The target was a cell wall galactomannoprotein from Conoideocrella luteorostrata, possibly a single domain of it: MKPTTITLLAVASLAQGLVVPRDQKTVTDVLTGVQTGIDNLDTAVKSCCSNLGGLLDASNKLIAAITGGTSTVSSSTPLTLIEAIKIIKPVQAVEAHAKTLVSDIKGQKAQIVQAGLCGVFAQQIETINGDSQQLVKTTVGKVPQIAQSVATKVAQGILDVLADAKDAFSAANCK

The starting design was a 70-residue minibinder: SNLSKDEKDDIIFRILKRALPTLEMYEDRLEELLAAAGEEEEEAIYEEFERKKEALSDEVTRQIRAVKAQ

Predicted complex (target, then binder):
């Protein structure tokens, strides 16, 4: 059997059958888009509260990245175990950036209260929290069953950060 | 075993995290080999990469199942 002929046919078959699924890249691109949205919102928060329009624009873009990301992940093919391992770093990066954002929002609390914006922040944080819970649920559903419990636990770090923000801007704590 | 579910999940997370540098090394080697390869060599390079990924996946799966059986 001629090695050259087998090699060419096998390469063509491998390229068609072994094209790396885009599902891991799909999930990491969604997480990168969310991280960028977090960072853009963080920048707007640091200039609170002289530009409410810019703040709401950044917040609504983050919401769109989360809801659009959920739709994108929902339609993707389930991850292999190897692909799931590769999303660990992007997930931890999102958590770290969310911690910075929430810390900076809380650092603006006096200005937010003075501007009468507690209700606006509470509403946006509630929306981000709810949409993030749905993104987490959808993404964990794409992880292999043997790792779903761990994936849930890892993603809980992000949700705990958002719960802290929600509490800090509740009616009881922001007035 | 007397391990709680939470303790098992911590161990499993460490197993997954430890696999990541190995996978990254395989990806770096793939990139290096492909950069130096002609078209006739690419099949063998991808086959070896896929074989290494499969072996890593099998070992990680074995370790996770061993923890869950505790």
């Amino acid at each position: 059997m001629k090695p050259t002929t087998i090699t060419l046919l096998a390469v063509a078959s491998l390229a068609q059958g072994l094209v790396v699924p885009r599902d891991q890249k799909t999930v990491t691109d969604v997480l990168t888009g969310v991280q960028t949205g977090i960072d853009n919102l963080d920048t707007a928060v640091k200039s609170c509260c002289s530009n409410l329009g810019g703040l709401l624009d950044a917040s609504n873009k983050l919401i769109a990245a989360i809801t659009g990301g959920t739709s994108t992940v929902s339609s993707s093919t389930p991850l292999t175990l190897i692909e799931a391992i590769k999303i660990i770093k992007p997930v931890q990066a999102v958590e770290a950036h969310a911690k910075t954002l929430v810390s900076d929002i809380k650092g603006q609390k006096a200005q937010i209260v003075q501007a009468g914006l507690c209700g606006v922040f509470a509403q946006q944080i509630e929306t981000i929290n709810g949409d993030s819970q749905q993104l987490v649920k959808t993404t964990v559903g794409k992880v292999p069953q043997i790792a779903q419990s761990v994936a849930t636990k890892v993603a809980q770090g992000i949700l705990d950060v958002l719960a802290d923000a929600k509490d800090a801007f509740s009616a009881a704590n922001c007035k | 075993s007397n391990l709680s579910k939470d303790e098992k999940d911590d161990i499993i997370f460490r197993i997954l995290k430890r696999a990541l540098p190995t996978l990254e090394m395989y990806e770096d080697r793939l990139e290096e080999l492909l950069a130096a390869a002609g078209e006739e060599e690419e099949e063998a390079i991808y086959e070896e990469f896929e074989r290494k990924k499969e072996a890593l996946s099998d070992e990680v799966t074995r370790q996770i199942r061993a923890v869950k059986a505790q």

The site on the target was mostly helical. Leu81, Ile82, Ile85, Ile88, Val150 and Val154 formed a hydrophobic surface, extended by Ile146 in a loop. Around it lay polar residues, including Ser149, Lys86, Lys89 and Lys153. The binder met the site with two helices.

All structures and binding outcomes here were computed, not measured. Each mutant was compared with the working design, the best one found up to that point.

## Mutant 1: L16D

Leu16, in the binder's first helix, rested against target Ile85. Under L16D, predicted affinity fell sharply. The mutant could not be placed reliably on the target, so its contacts were unknown. Aspartate probably paid heavily for shedding water beside a hydrophobic surface.

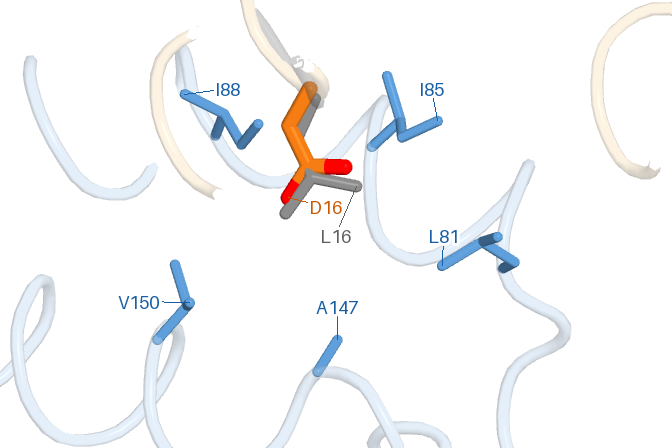
L16D overlaid on the earlier pose near target Leu81, Ile85, Ile88, Ala147 and Val150, with the old side chain gray, the new one orange and target residues blue. In every panel, a dashed line is a polar contact in that particular model; a bond that most other predictions lack is treated as absent in the text.

## Mutant 2: D6N

Asp6, early in the first helix, made a salt bridge and a backbone hydrogen bond with target Lys153. D6N did essentially nothing to predicted binding. The pose shifted, and Asn6 kept the hydrogen bond but lost the bridge. Binder Asp10 also paired with Lys153 in the working design, which may have made this charge dispensable.

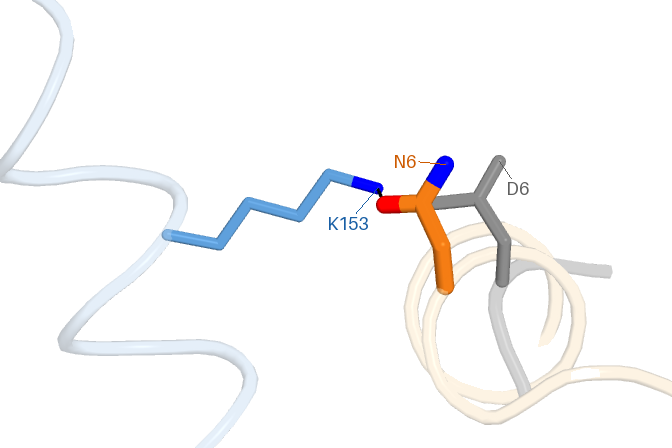
D6N beside target Lys153.

## Mutant 3: L16K

This substitution put lysine in place of the leucine touching target Ile85. L16K greatly weakened modelled binding, and again no trustworthy pose emerged. With both signs of charge faring badly, position 16 seemed to need a nonpolar side chain.

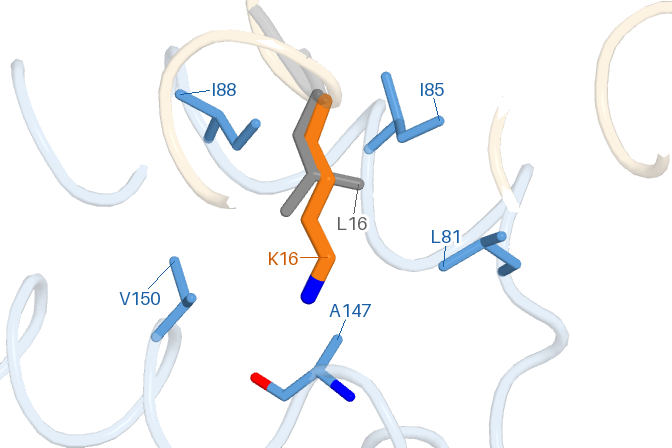
L16K overlaid on the earlier pose near target Leu81, Ile85, Ile88, Ala147 and Val150.

## Mutant 4: E27L

Glu27, in the first helix, lay along target Lys86 and formed a salt bridge with it. The E27L mutant looked like a step backward in the predictions. Leu27 only grazed Lys86 and the pose moved: binder Lys53 gained contact with target Ile82, while binder Phe13 lost target Ile88. Leucine could not answer the lysine's charge, so the missing bridge was a likely cause.

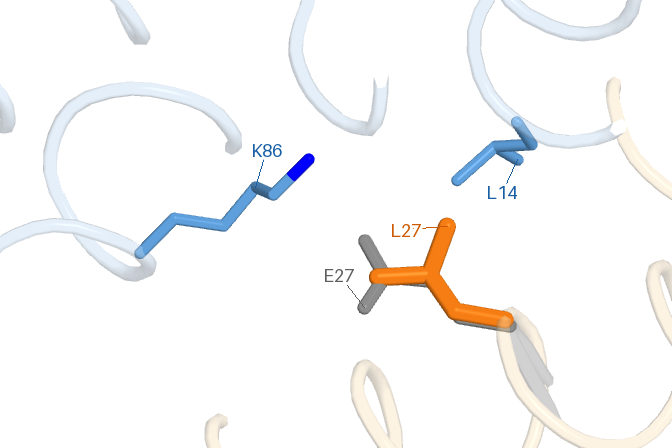
E27L near target Leu14 and Lys86, with the old binder overlaid on the new pose.

## Mutant 5: Y46R

Tyr46, in the second helix, had no consistent contact with the target. When introduced into the binder, Y46R improved predicted binding, and the mutant became the working design. Arg46 made no lasting contact either, so the contacts did not explain the gain. An indirect effect on the binder's fold or charge was possible.

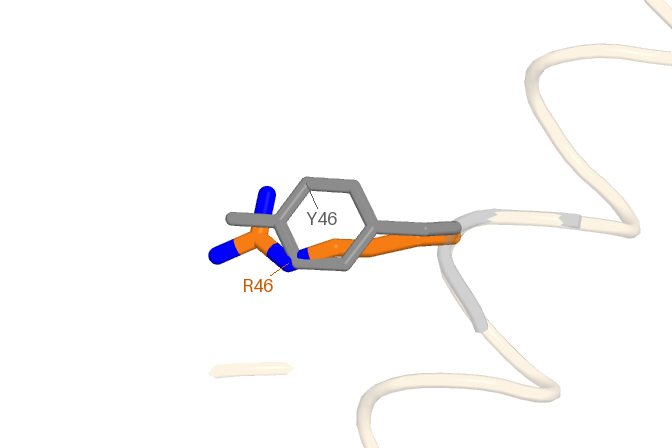
Y46R, with no target residue near enough to draw.

## Mutant 6: K5Q

Lys5, near the start of the first helix, hydrogen-bonded to target Ser149. Under K5Q, computed affinity stayed about level. Gln5 merely brushed the serine. A hydrogen bond at the edge of an interface competes with water, so this one was probably worth little.

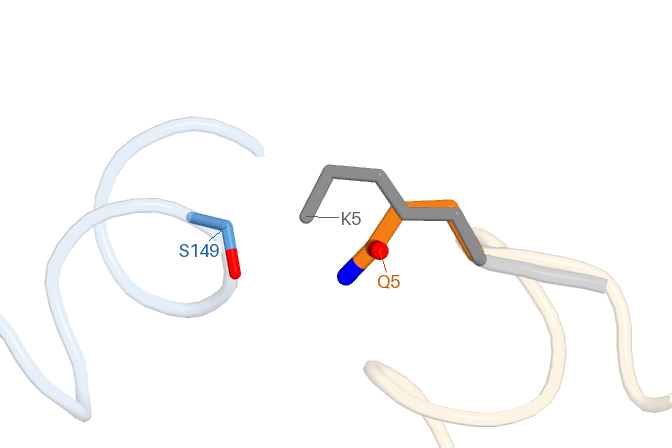
K5Q beside target Ser149.

## Mutant 7: E24R

Glu24, in the first helix, formed a salt bridge with target Lys89. E24R reduced predicted binding by a wide margin. Arg24 brought a positive charge close to the lysine, and a new contact between binder Leu16 and target Val150 did not make up the loss. Turning attraction into repulsion was the likely reason.

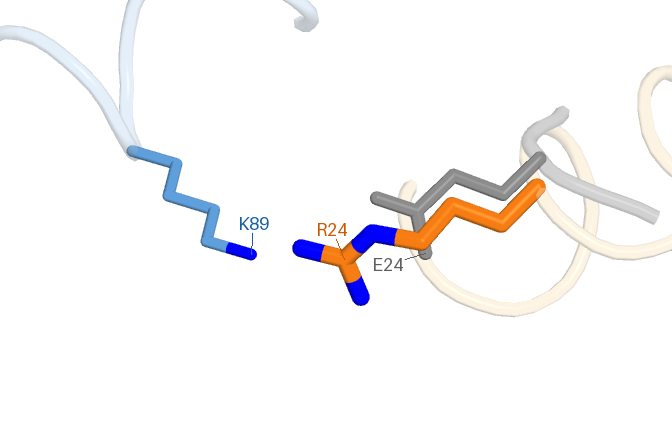
E24R beside target Lys89.

## Mutant 8: L56E

Leu56, in the second helix, nestled against target Ile82. L56E severely weakened binding in the model. Glu56 had no stable hold on the target. Binder Leu23 traded target Lys86 for Ile85, and binder Lys17 lost a contact the working design made with target Ile88. A carboxylate was probably a poor partner for Ile82, and the disturbance seemed to reach the other helix.

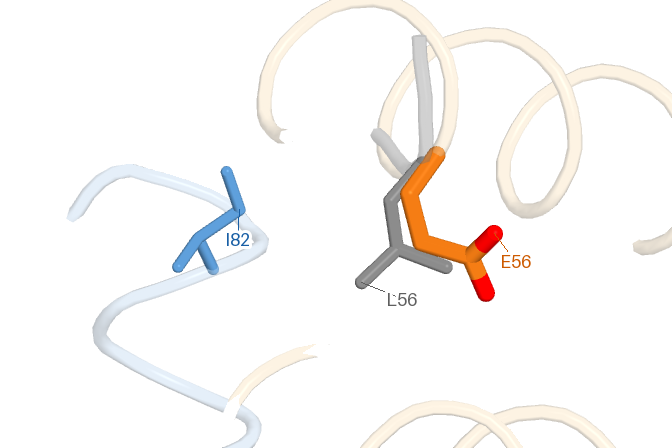
L56E beside target Ile82.

## Mutant 9: L20F

Leu20, midway along the first helix, touched target Ile85 and Lys89. The L20F mutant looked like a large setback for predicted binding. Phe20 reached the same two residues, although binder Lys17 lost target Ile88. The contacts explained little of so steep a drop. Perhaps the larger, rigid ring fitted poorly, in which case shape mattered here as well as hydrophobicity.

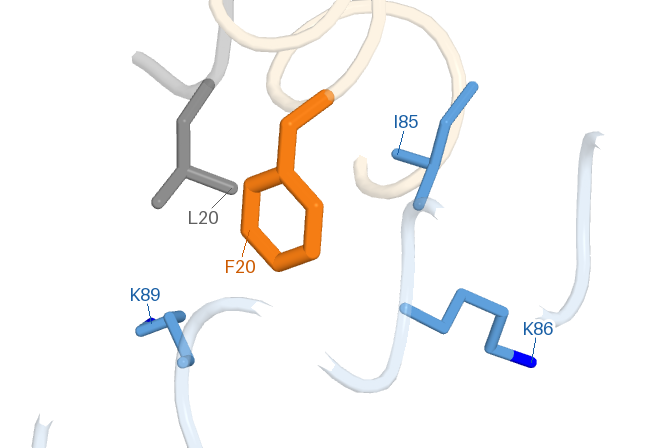
L20F among target Ile85, Lys86 and Lys89.

## Mutant 10: K53W

Lys53, in the second helix, lay just within reach of target Ile82. Introducing K53W impaired predicted binding. Trp53 touched Ile82 just as faintly, while binder Leu23 picked up target Ile85. The contacts gave no clear cause, though the tryptophan added bulk without gaining any real grip.

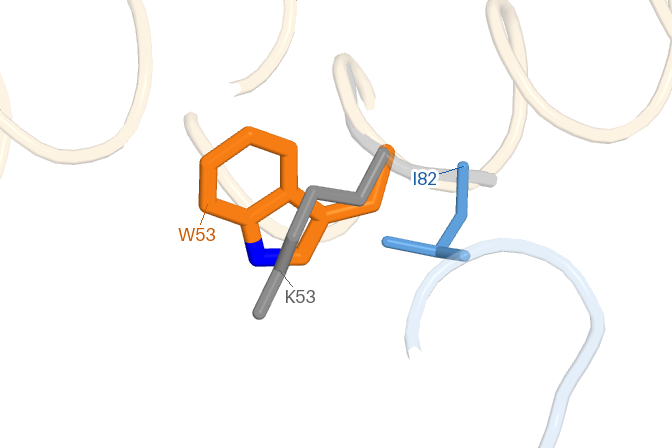
K53W near target Ile82, with the old binder overlaid on the new pose.

## Mutant 11: K5E

This substitution reversed the charge of Lys5, the hydrogen-bond partner of target Ser149. Under K5E, predicted affinity hardly moved. Glu5 made no persistent contact with the target. Positive, neutral and negative side chains had now fared alike, suggesting that position 5 contributed little.

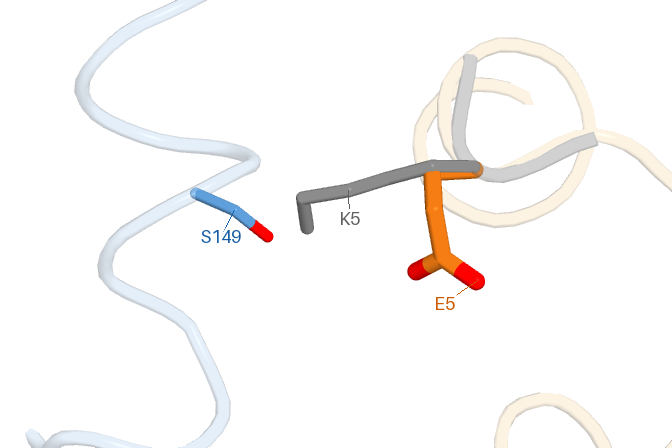
K5E beside target Ser149.

## Mutant 12: M25E

Met25 sat in the first helix without engaging the target. M25E made essentially no difference to modelled binding. Glu25 stayed out of contact too. Although it followed Glu24 directly, consecutive helix residues point about 100 degrees apart, which probably kept it clear of the site.

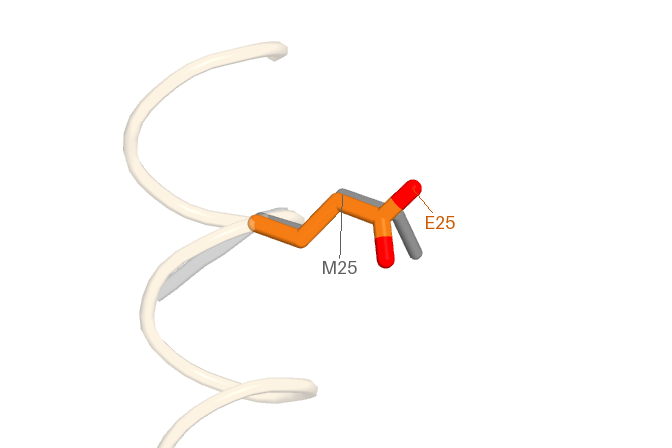
M25E, with no target residue near enough to draw.

## Mutant 13: L23I

Leu23, in the first helix, leaned on target Ile82 and Lys86. L23I strengthened predicted binding and was carried into the working design alongside Y46R. Ile23 kept both contacts and added target Ile85. Isoleucine matches leucine in size but branches nearer the backbone, which may have suited this surface better. Leu23 had also reached Ile85 in two weaker mutants, so that contact alone was no guarantee.

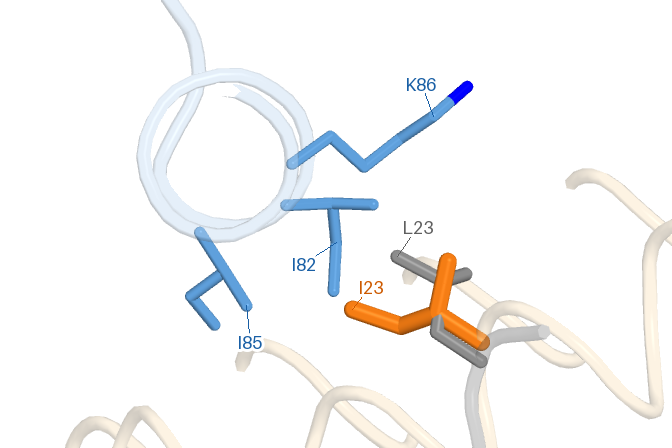
L23I among target Ile82, Ile85 and Lys86.

## Mutant 14: F49H

Phe49, in the second helix, had no regular partner on the target. The F49H mutant looked like a wash in the predictions. His49 found no partner either, so the smaller, more polar ring apparently changed little at the interface.

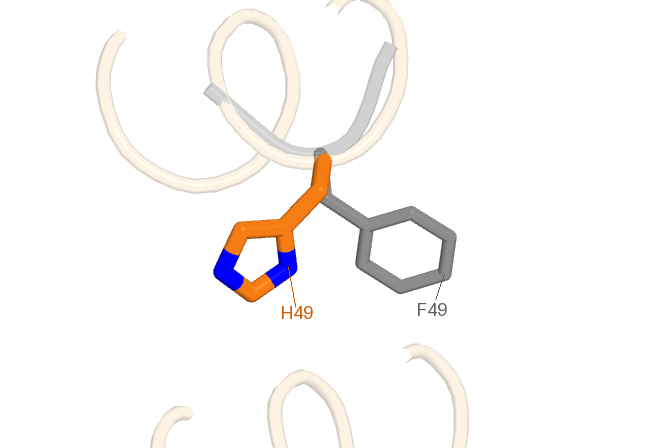
F49H, with no target residue near enough to draw.

## Mutant 15: D28A

Asp28, in the first helix, made no sustained contact with the target. Introducing D28A had no appreciable effect on computed binding. Ala28 was equally uninvolved. Unlike its neighbor Glu27, this acid had no salt bridge with the target to lose, which likely explained the difference.

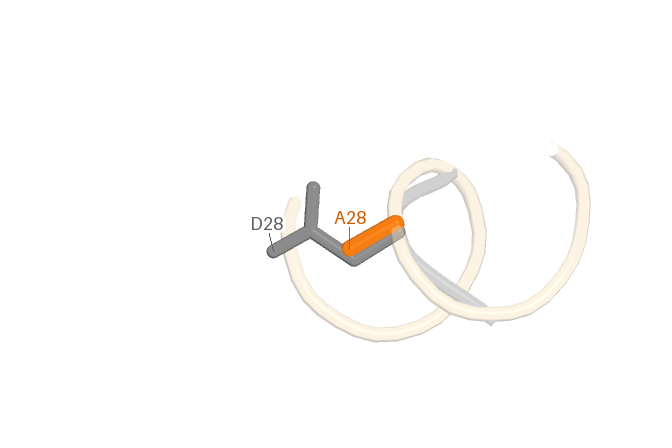
D28A, with the old binder overlaid on the new pose and no target residue near enough to draw.

## Mutant 16: E43I

Glu43, in the second helix, lay outside the interface. Under E43I, predicted affinity held steady. Ile43 also stayed off the target, and the added hydrophobicity presumably had nothing there to act on.

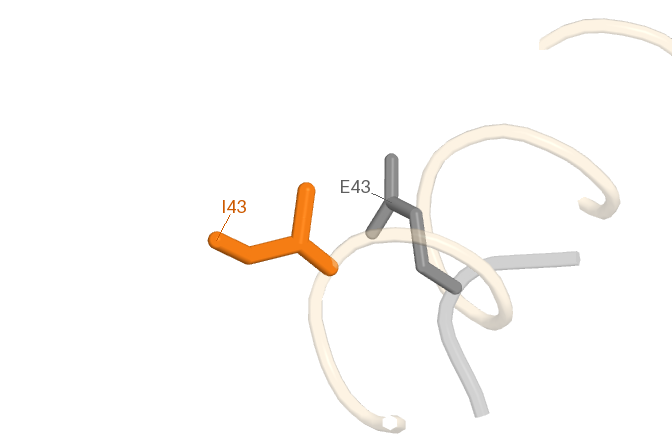
E43I, with no target residue near enough to draw.

## The final design

The best design combined Y46R and L23I. It was predicted to bind better than the start, with a confidently modelled interface.

Its sequence was: SNLSKDEKDDIIFRILKRALPTIEMYEDRLEELLAAAGEEEEEAIREEFERKKEALSDEVTRQIRAVKAQ

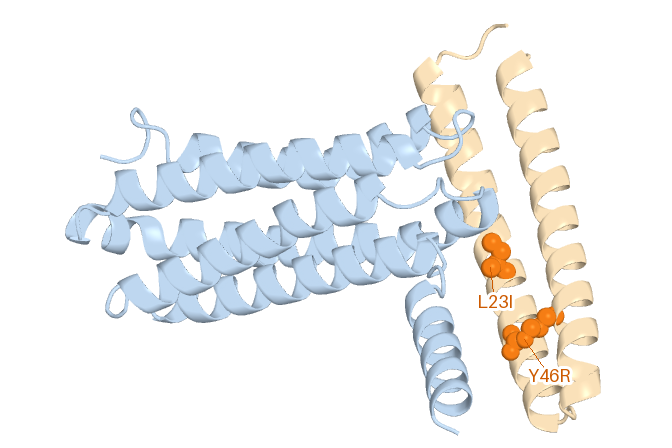
The final complex, with the target pale blue, the binder pale orange and the substituted side chains as orange spheres.

## What the target wanted

The predictions favored aliphatic side chains over the target's hydrophobic surface: binder Leu16 and Leu20 against Ile85, Leu56 against Ile82, and Ile23 spanning both. Binder Ile12, Phe13, Val60 and Ile64 extended that cover in the model, but were never varied.

Around this core, the predictions favored acids facing target lysines, namely binder Glu24 at Lys89 and Glu27 at Lys86. The charge at binder position 6 mattered less, and positions 5, 25, 28, 43 and 49 tolerated the substitutions tried. Arginine was preferred to tyrosine at 46, for reasons the contacts left open.

The predictions argued against charge at binder position 16, an acid at 56, large aromatic rings at 20 or 53, losing the acid at 27, and a positive charge facing target Lys89.